The target is superoxide dismutase.

Target sequence: MLLDRRAMLILTGAAATATVMSGRAFAAAPFEQPRLPYDEDALAPTISARTVRLHYGKHHKGYFEKLNQLVDNTPYAALSLEEVIRKAKNDGDQAIFNNAGQAWNHNFYWQQFKAGPAGPQGALLQAIERDFGGLDGLKDKMVAESEKVFGTGWVWLVRDGEKLAILSLQDAGNPIGERKTPVVGIDVWEHAYYLDYENRRSDHVRATLSDRVNWQFASEQFSA

Starting minibinder sequence: MRRLSRREREEEIIRLLRLIAIDVMEDDDIDNDEEDEFFRLLRNGLIDESIEKLEEVFERARRR

Structure prediction before any mutation:
């Protein structure tokens, strides 16, 4: 099976020597960065267009590029991104975990932002009321937990069984590696906010939760 | 008006270093691993090491 795939790649490459792009495509890219779901300025002023351009166009792209380099000619290349994260954590492969984790984290990050104005509703709203006393309570707790991330990382709202919980995770840490269901994730690496907010991480987290999180998407994640 | 304390000066130097590093991050030739290491050094208050890392990054970019 693995030999047949290698033979196929070699034959395709030899046949497509006139297509340099084909050689790159079949040699090095099992994981593809999703398209940004909106224009670069769609999140302004909460997240500036300059921040989105760098964050998506360089940082997010770079995690995919490094991940593809690291997994080349390994069993990881045949796995889904979430399977890579879990396997790399179990294997203790920190470089693959970091790049797969950040690739996945930023996939989620861009998908969760506003398509409409509504707050949380339905089962998610009920869980927020039960576990945090309401949306303002949730925001206050997310802000407080983001300050516990020493340096770089993420603050996550997750479903853990039937409860909501907040995880403050260092570096590439994410709900997939923790085996919990992601609901909202806020990037608190300096590249996410420093251009807009400087050292005011709390303002970044609160503004994003207040103005840009798509709570319909969050409700869908909660029910997944 | 008010003169900055030593602590306040160090905080301002760190803030300026982060702004400079953000401008360097716009350079497509500088990868995530280099930026991540710079921010890790800066996060831990390793100012001299952060400056050394920036110098290394500038030298590589200049050779292009």
């Amino acid at each position: 099976m693995l030999l047949d795939r290698r033979a196929m790649l070699i034959l395709t490459g030899a046949a497509a020597t006139a297509t340099v792009m084909s050689g790159r495509a079949f040699a090095a890219a099992p994981f593809e960065q999703p398209r940004l779901p909106y224009d670069e300025d769609a999140l302004a002023p909460t997240i500036s267009a300059r921040t989105v351009r760098l964050h998506y166009g360089k940082h997010h792209k770079g995690y995919f590029e490094k991940l593809n380099q690291l997994v080349d000619n390994t069993p990881y290349a045949a796995l889904s991104l979430e399977e890579v994260i879990r396997k790399a954590k179990n294997d203790g492969d920190q470089a693959i975990f970091n790049n797969a984790g950040q690739a996945w984290n930023h996939n989620f990050y861009w998908q969760q932002f506003k398509a409409g104005p509504a707050g949380p509703q339905g089962a998610l709203l009920q869980a927020i009321e039960r576990d945090f006393g309401g949306l303002d309570g949730l925001k206050d707790k997310m802000v407080a937990e983001s300050e516990k991330v020493f340096g770089t990382g993420w603050v996550w709202l997750v479903r853990d069984g039937e409860k909501l919980a907040i995880l403050s995770l260092q570096d590439a840490g994410n709900p997939i590696g923790e085996r919990k269901t992601p609901v909202v994730g806020i990037d608190v690496w300096e590249h996410a906010y420093y251009l807009d907010y400087e050292n005011r991480r709390s303002d970044h987290v609160r503004a994003t939760l207040s103005d840009r999180v798509n709570w319909q998407f969050a409700s869908e994640q909660f029910s997944a | 008006m008010r003169r900055l304390s030593r602590r306040e000066r160090e905080e301002e130097i760190i803030r300026l270093l982060r702004l400079i590093a953000i401008d360097v991050m716009e350079d497509d030739d500088i990868d995530n691993d280099e930026e991540d290491e710079f921010f890790r050094l800066l996060r831990n208050g390793l100012i001299d090491e952060s400056i050394e890392k920036l110098e290394e990054v500038f030298e590589r970019a200049r050779r292009r």

Every structure and binding outcome here comes from predicting the interface, not from measuring it.

## Design 1

Q: What do Glu26Asp and Arg43Leu do to the starting binder, our first template?

A: They reduce predicted binding. In the template, Glu26 forms a salt bridge with target Arg50 and rests against Leu54, while binder Arg43 touches target Phe150 and Gly151, hydrogen-bonds to Thr152 and pairs with Asp171. The variant cannot be placed reliably, but a shorter acid may fall short of its partner, and leucine cannot make arginine's polar bonds.

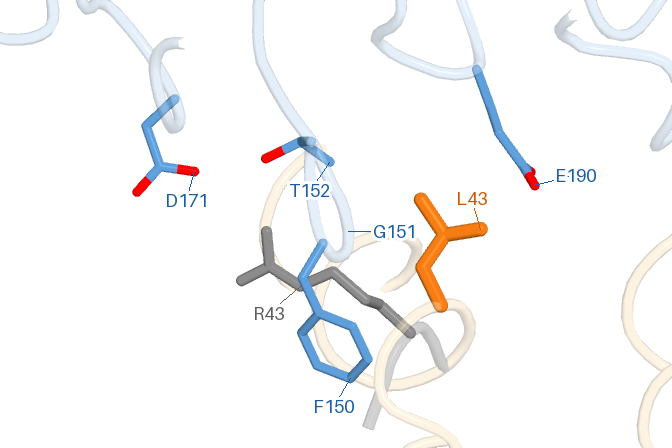
Arg43Leu, with the old side chain gray, the new one orange and target Phe150, Gly151, Thr152, Asp171 and Glu190 blue. The close-ups each come from a single predicted structure, whose polar contacts are dashed; the text counts only contacts that most of the models share.

## Design 2

Q: How do Asn32Phe and Asp33Arg, in the binder's second helix, fare?

A: Predicted binding is reduced, and no dependable complex emerges. The template's Asn32 hydrogen-bonds to the backbone of target His59, and its Asp33 pairs with target Lys66. A phenylalanine side chain cannot make that hydrogen bond, and arginine reverses the charge facing the lysine, so either could contribute.

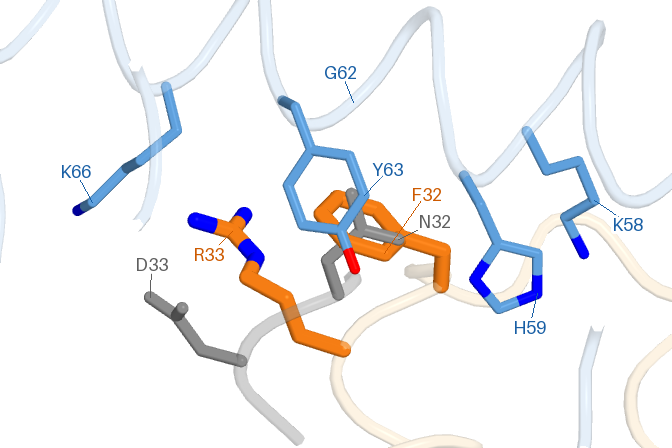
Asn32Phe and Asp33Arg with target Lys58, His59, Gly62, Tyr63 and Lys66.

## Design 3

Q: What follows from Ile30Asp, Phe39Lys and Arg43Tyr?

A: Together they reduce predicted binding. In the template, loop residue Ile30 makes a backbone hydrogen bond with target Lys58, Phe39 lies against target Glu190, and Arg43 pairs with target Asp171. Losing the arginine's charge may matter, but the new contacts are too uncertain to say.

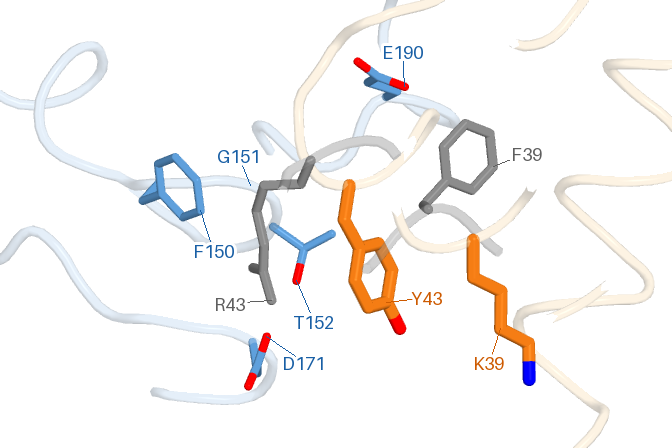
Arg43Tyr and Phe39Lys near target Phe150, Thr152, Asp171 and Glu190.

## Design 4

Q: What happens with Leu16Ile and Phe39His?

A: Predicted binding is greatly improved, and this design becomes the template. Binder position 16 has no stable target contact either way, and His39 lies against target Glu190 as phenylalanine does. Elsewhere, binder Asp28 and Arg43 gain salt bridges to target Lys58 and Glu190, respectively. Binder Asp27 loses its backbone bond to Lys58, and Asn32 leaves target Gly62 and Tyr63. The new charge pairs may help, but neither replacement can be credited alone.

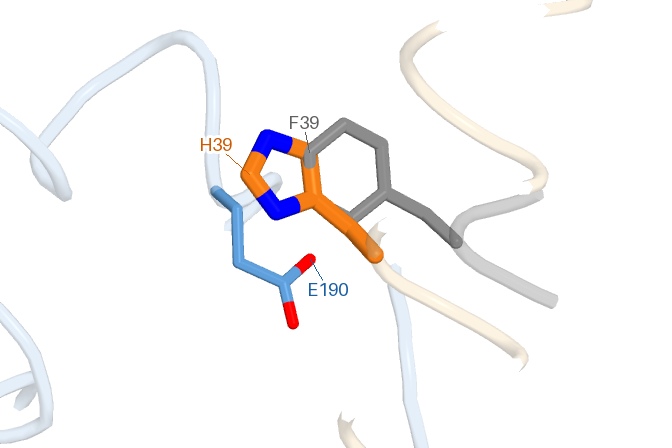
Phe39His beside target Glu190.

## Design 5

Q: How does the template respond to Met25Val and His39Phe?

A: Its predicted binding is greatly reduced. Binder Met25 touches target Lys58 and His59, whereas the shorter valine reaches only Lys58. Phe39 keeps the contact with target Glu190. Lost reach at position 25 is a plausible cost, though it is not tested alone.

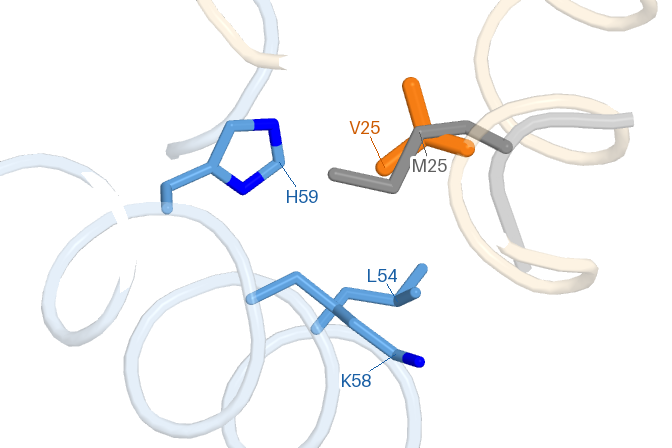
Met25Val with target Leu54, Lys58 and His59.

## Design 6

Q: What comes of Leu19His and Glu26Ile in the first helix?

A: The pair sharply reduces predicted binding. Binder position 19 trades packing against target Tyr194 for a hydrogen bond to Glu198. Binder Ile26 retains contact with target Leu54 and a backbone bond to Lys58, but loses the Arg50 salt bridge. The new hydrogen bond apparently cannot offset these losses.

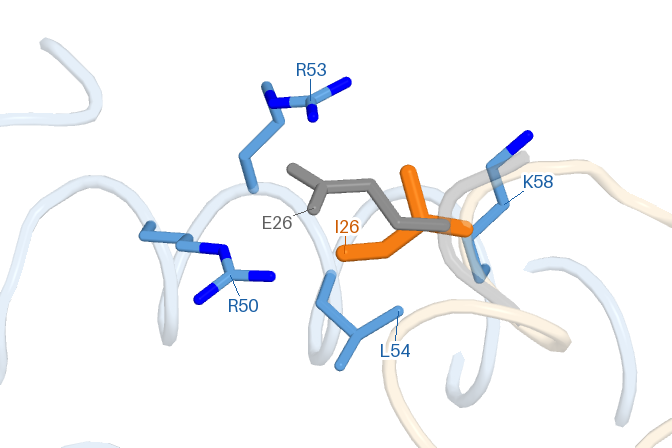
Glu26Ile among target Arg50, Arg53, Leu54 and Lys58.

## Design 7

Q: What is the effect of Glu26Asp with Glu35Asn?

A: Predicted binding is strongly reduced. The template's Glu26 pairs with target Arg50, and its Glu35 hydrogen-bonds to target His59. Both replacements are shorter, so reach may matter even where charge is kept, although there is no reliable model of the new contacts.

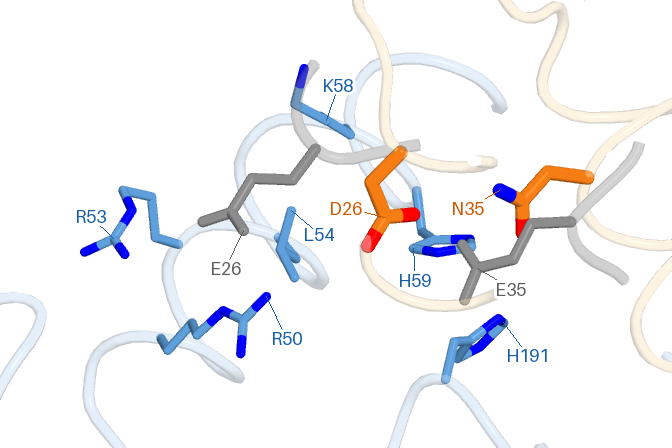
Glu26Asp and Glu35Asn, overlaid on the template's pose, with target Arg50, Leu54, Lys58 and His59.

## Design 8

Q: Where do Val24Ala and Met25Asp lead?

A: To greatly reduced predicted binding. Binder position 24 makes no lasting target contact before or after. Asp25 gains a salt bridge and backbone bond with target Lys58, and hydrogen-bonds to His59 instead of packing against it. These contacts alone do not explain the drop; perhaps stripping water from a charge costs too much where methionine fits.

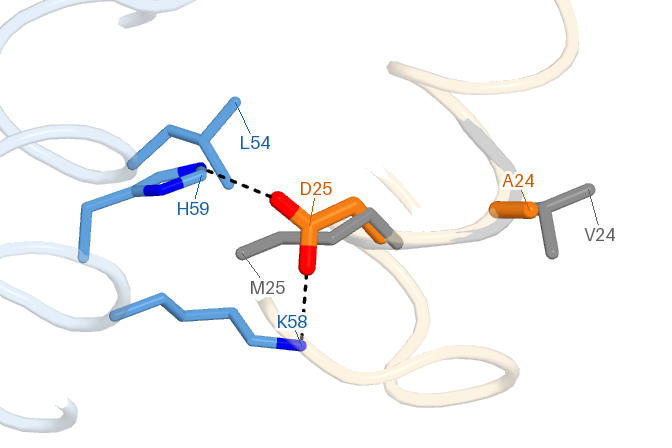
Met25Asp and Val24Ala with target Leu54, Lys58 and His59.

## Design 9

Q: What if the binder carries Arg15Leu and Glu26Tyr?

A: Predicted binding is sharply reduced, and the binder's placement becomes uncertain. In the template, Arg15 pairs with target Glu198 and Glu26 with target Arg50. Neutral side chains can form neither salt bridge, which probably loosens the first helix's hold.

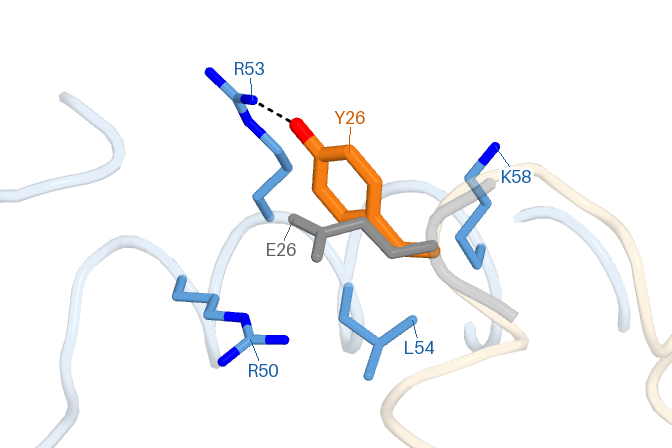
Glu26Tyr near target Arg50, Arg53, Leu54 and Lys58.

## Design 10

Q: How do Arg18Tyr and Asp36Met compare with the template?

A: They reduce predicted binding. Binder Tyr18 still touches target Tyr194, but meets Glu190 with a hydrogen bond and packing instead of a salt bridge. Binder Arg43 also loses its Glu190 salt bridge, while Met36 preserves contact with target Trp189. Leaving Glu190 without these positive partners may outweigh some packing gained elsewhere.

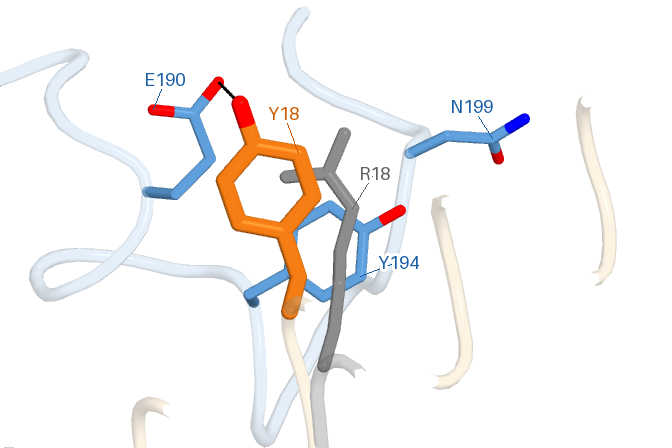
Arg18Tyr with target Glu190, Tyr194 and Asn199.

## Design 11

Q: What results from Arg18Lys, Leu19Tyr and Met25Val?

A: Predicted binding is greatly reduced, with no trustworthy bound arrangement. The template's Arg18 pairs with target Glu190, Leu19 touches target Tyr194, and Met25 spans target Lys58 and His59. Valine at 25 is shared with design 5, making it a suspect, but the replacements cannot be separated here.

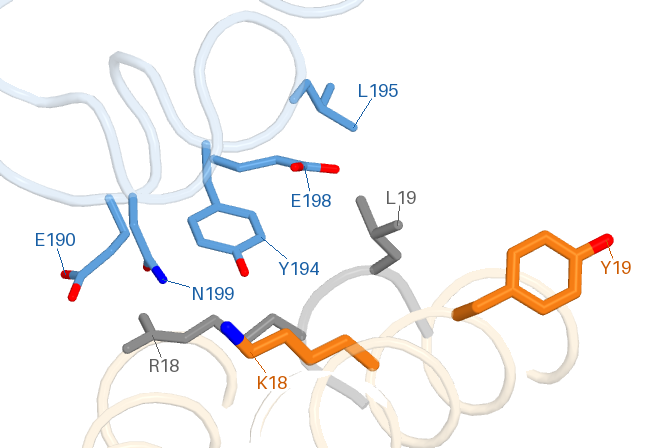
Arg18Lys and Leu19Tyr, overlaid on the template's pose, with target Glu190, Tyr194, Leu195 and Glu198.

## Design 12

Q: What do Asp23Leu and Glu26Tyr change?

A: They strongly reduce predicted binding. Both original binder acids form salt bridges with target Arg50. Leu23 instead touches target Leu195, and Tyr26 lies against target Arg53 and Leu54. Added packing seems a poor substitute for matching the charge of Arg50.

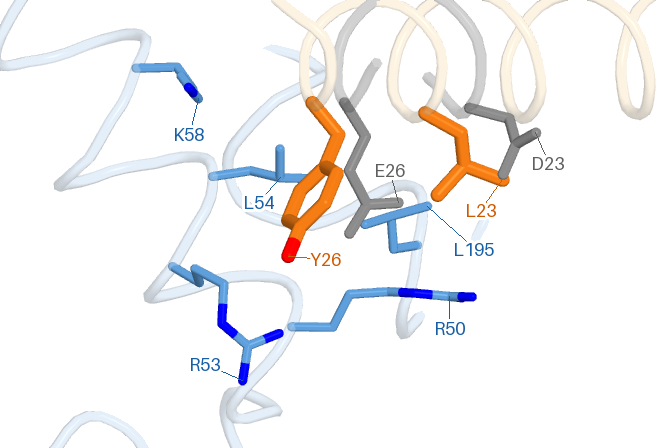
Glu26Tyr and Asp23Leu with target Arg50, Arg53, Leu54 and Leu195.

## Design 13

Q: How does a binder with Leu19Pro, Met25Glu and Asp28Thr fare?

A: Its predicted binding is greatly reduced, and its contacts cannot be assigned reliably. Proline may distort the first helix where Leu19 meets target Tyr194. Glutamate puts a charge where methionine rests against target Lys58 and His59, and threonine cannot keep the loop's salt bridge to Lys58.

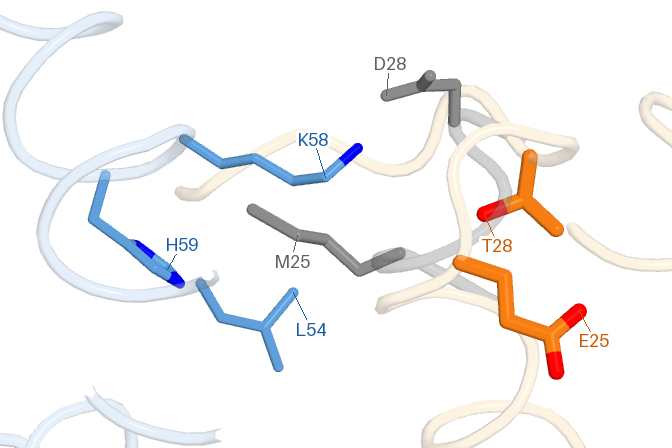
Met25Glu and Asp28Thr, overlaid on the template's pose, with target Leu54, Lys58 and His59.

## Design 14

Q: What about Leu19Ala, Asp23Ser and Met25Trp?

A: This combination sharply reduces predicted binding. Alanine offers target Tyr194 less surface than leucine, serine gives up the charge paired with target Arg50, and tryptophan may crowd methionine's place beside target Lys58 and His59. These are chemical inferences, since the modelled complex is unreliable.

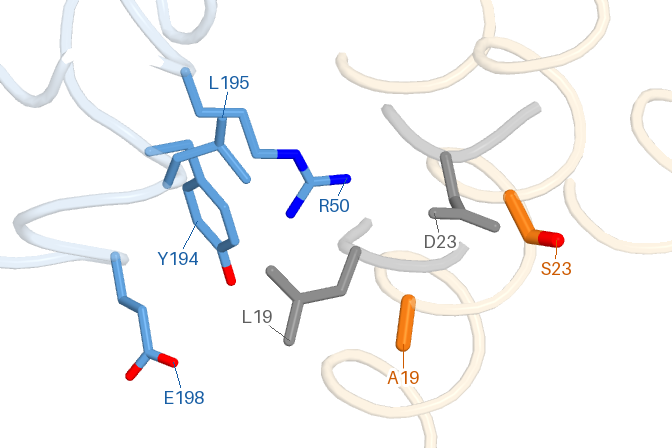
Leu19Ala and Asp23Ser, overlaid on the template's pose, with target Arg50, Tyr194, Leu195 and Glu198.

## Design 15

Q: What is the outcome of Met25Ser, Asp36Thr and His39Lys?

A: Predicted binding is strongly reduced. In the template, Met25 contacts target Lys58 and His59, Asp36 contacts target Trp189, and His39 contacts target Glu190. Serine may be too small to stand in for methionine, but without a dependable structure the cause stays open.

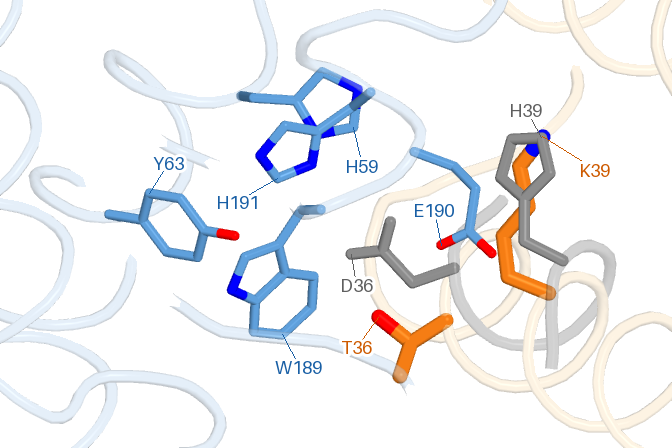
His39Lys and Asp36Thr, overlaid on the template's pose, with target His59, Trp189 and Glu190.

## Design 16

Q: How do Asp28Glu, Asp36Asn and His39Lys affect the template?

A: They greatly reduce predicted binding and leave the binder's position unclear. The original residues meet target Lys58, Trp189 and Glu190, respectively. Lysine might seem a natural partner for Glu190, yet all designs carrying Lys39 lose ground. A ring may suit that spot better, though lysine never appears alone.

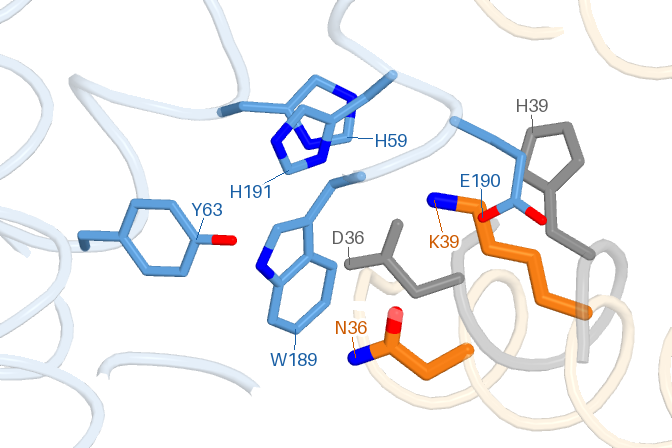
His39Lys and Asp36Asn, overlaid on the template's pose, with target Tyr63, Trp189 and Glu190.

## Design 17

Q: What do Arg18Lys and Asp29Lys bring?

A: Predicted binding is improved, and both pass into the template. Like arginine, binder Lys18 pairs with target Glu190 and touches Tyr194. Loop position 29 has no persistent target contact in either form. Binder Asn32 and Glu35 gain packing against target Tyr63 and His59, respectively, so the benefit may be indirect; contacts at the replaced positions do not explain it.

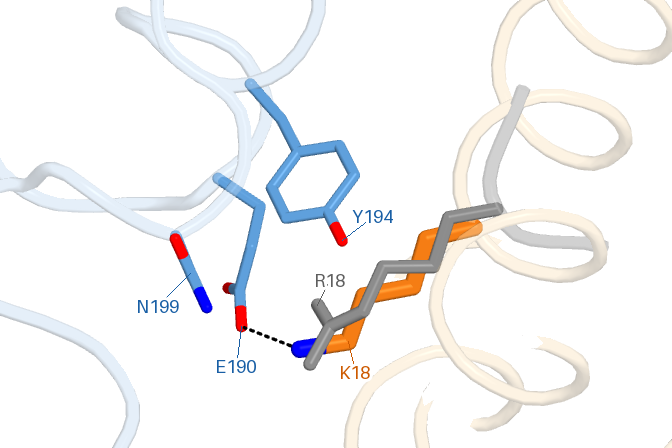
Arg18Lys beside target Glu190, Tyr194 and Asn199.

## Design 18

Q: What happens with Leu19Tyr, Ile20Val and His39Phe?

A: They improve predicted binding and are all kept. Binder Tyr19 retains leucine's contact with target Tyr194, extends to Leu195 and Glu198, and hydrogen-bonds to Glu198. Binder position 20 has no stable target contact either way, and Phe39 still rests against target Glu190, while Lys18 loses its salt bridge there. Tyrosine's mix of packing and hydrogen bonding is a likely contributor, though it is not isolated and does not rescue design 11.

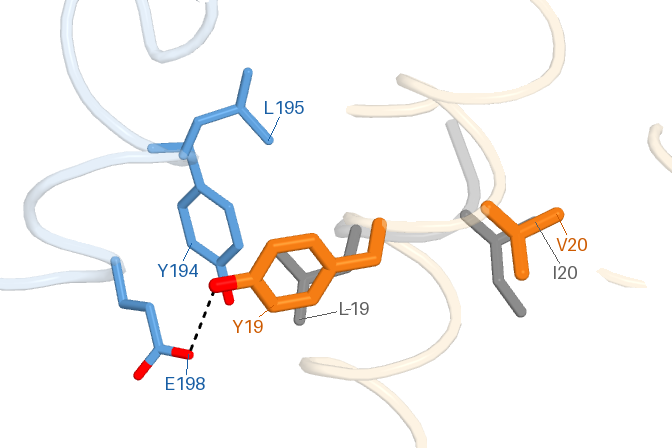
Leu19Tyr and Ile20Val with target Tyr194, Leu195 and Glu198.

## What the predictions favor

Design 18 is the best overall, with a confidently modelled interface and greatly improved predicted binding over the start. It carries Leu16Ile, Arg18Lys, Leu19Tyr, Ile20Val and Asp29Lys, with position 39 back to phenylalanine.

Final sequence: MRRLSRREREEEIIRILKYVAIDVMEDDKIDNDEEDEFFRLLRNGLIDESIEKLEEVFERARRR

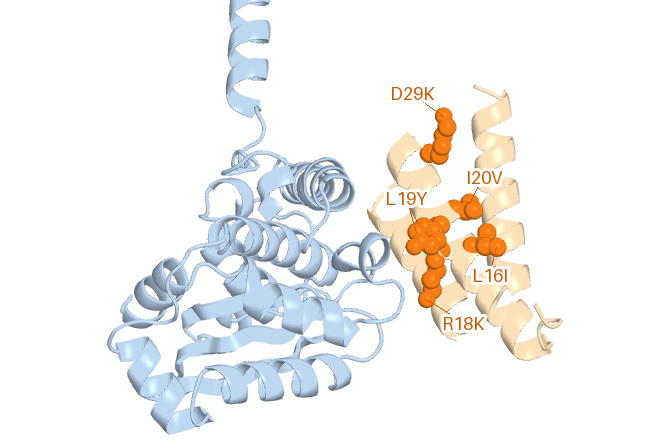
The final complex, with the target pale blue, the binder pale orange and side chains that differ from the start as orange spheres.

On the binder's first helix, the predictions favor the acids Asp23 and Glu26 facing target Arg50, and a flexible, nonpolar Met25 against target Lys58 and His59. Binder Lys18, Tyr19 and Ile22 cover target Tyr194, while Arg15 and Tyr19 give target Glu198 a positive charge and a hydrogen bond. In the loop, acidic Asp28 pairs with target Lys58.

On the second helix, they favor polar Asn32 and Glu35 at target His59, Asp36 against target Trp189, and a histidine or phenylalanine ring at 39 with positive Arg43 beside target Glu190.

Because replacements always come in groups, rules for single positions remain tentative. The predictions argue against neutralizing the salt-bridging residues, shortening Glu26, making position 25 small, charged or bulky, giving up packing at 19, or placing lysine at 39.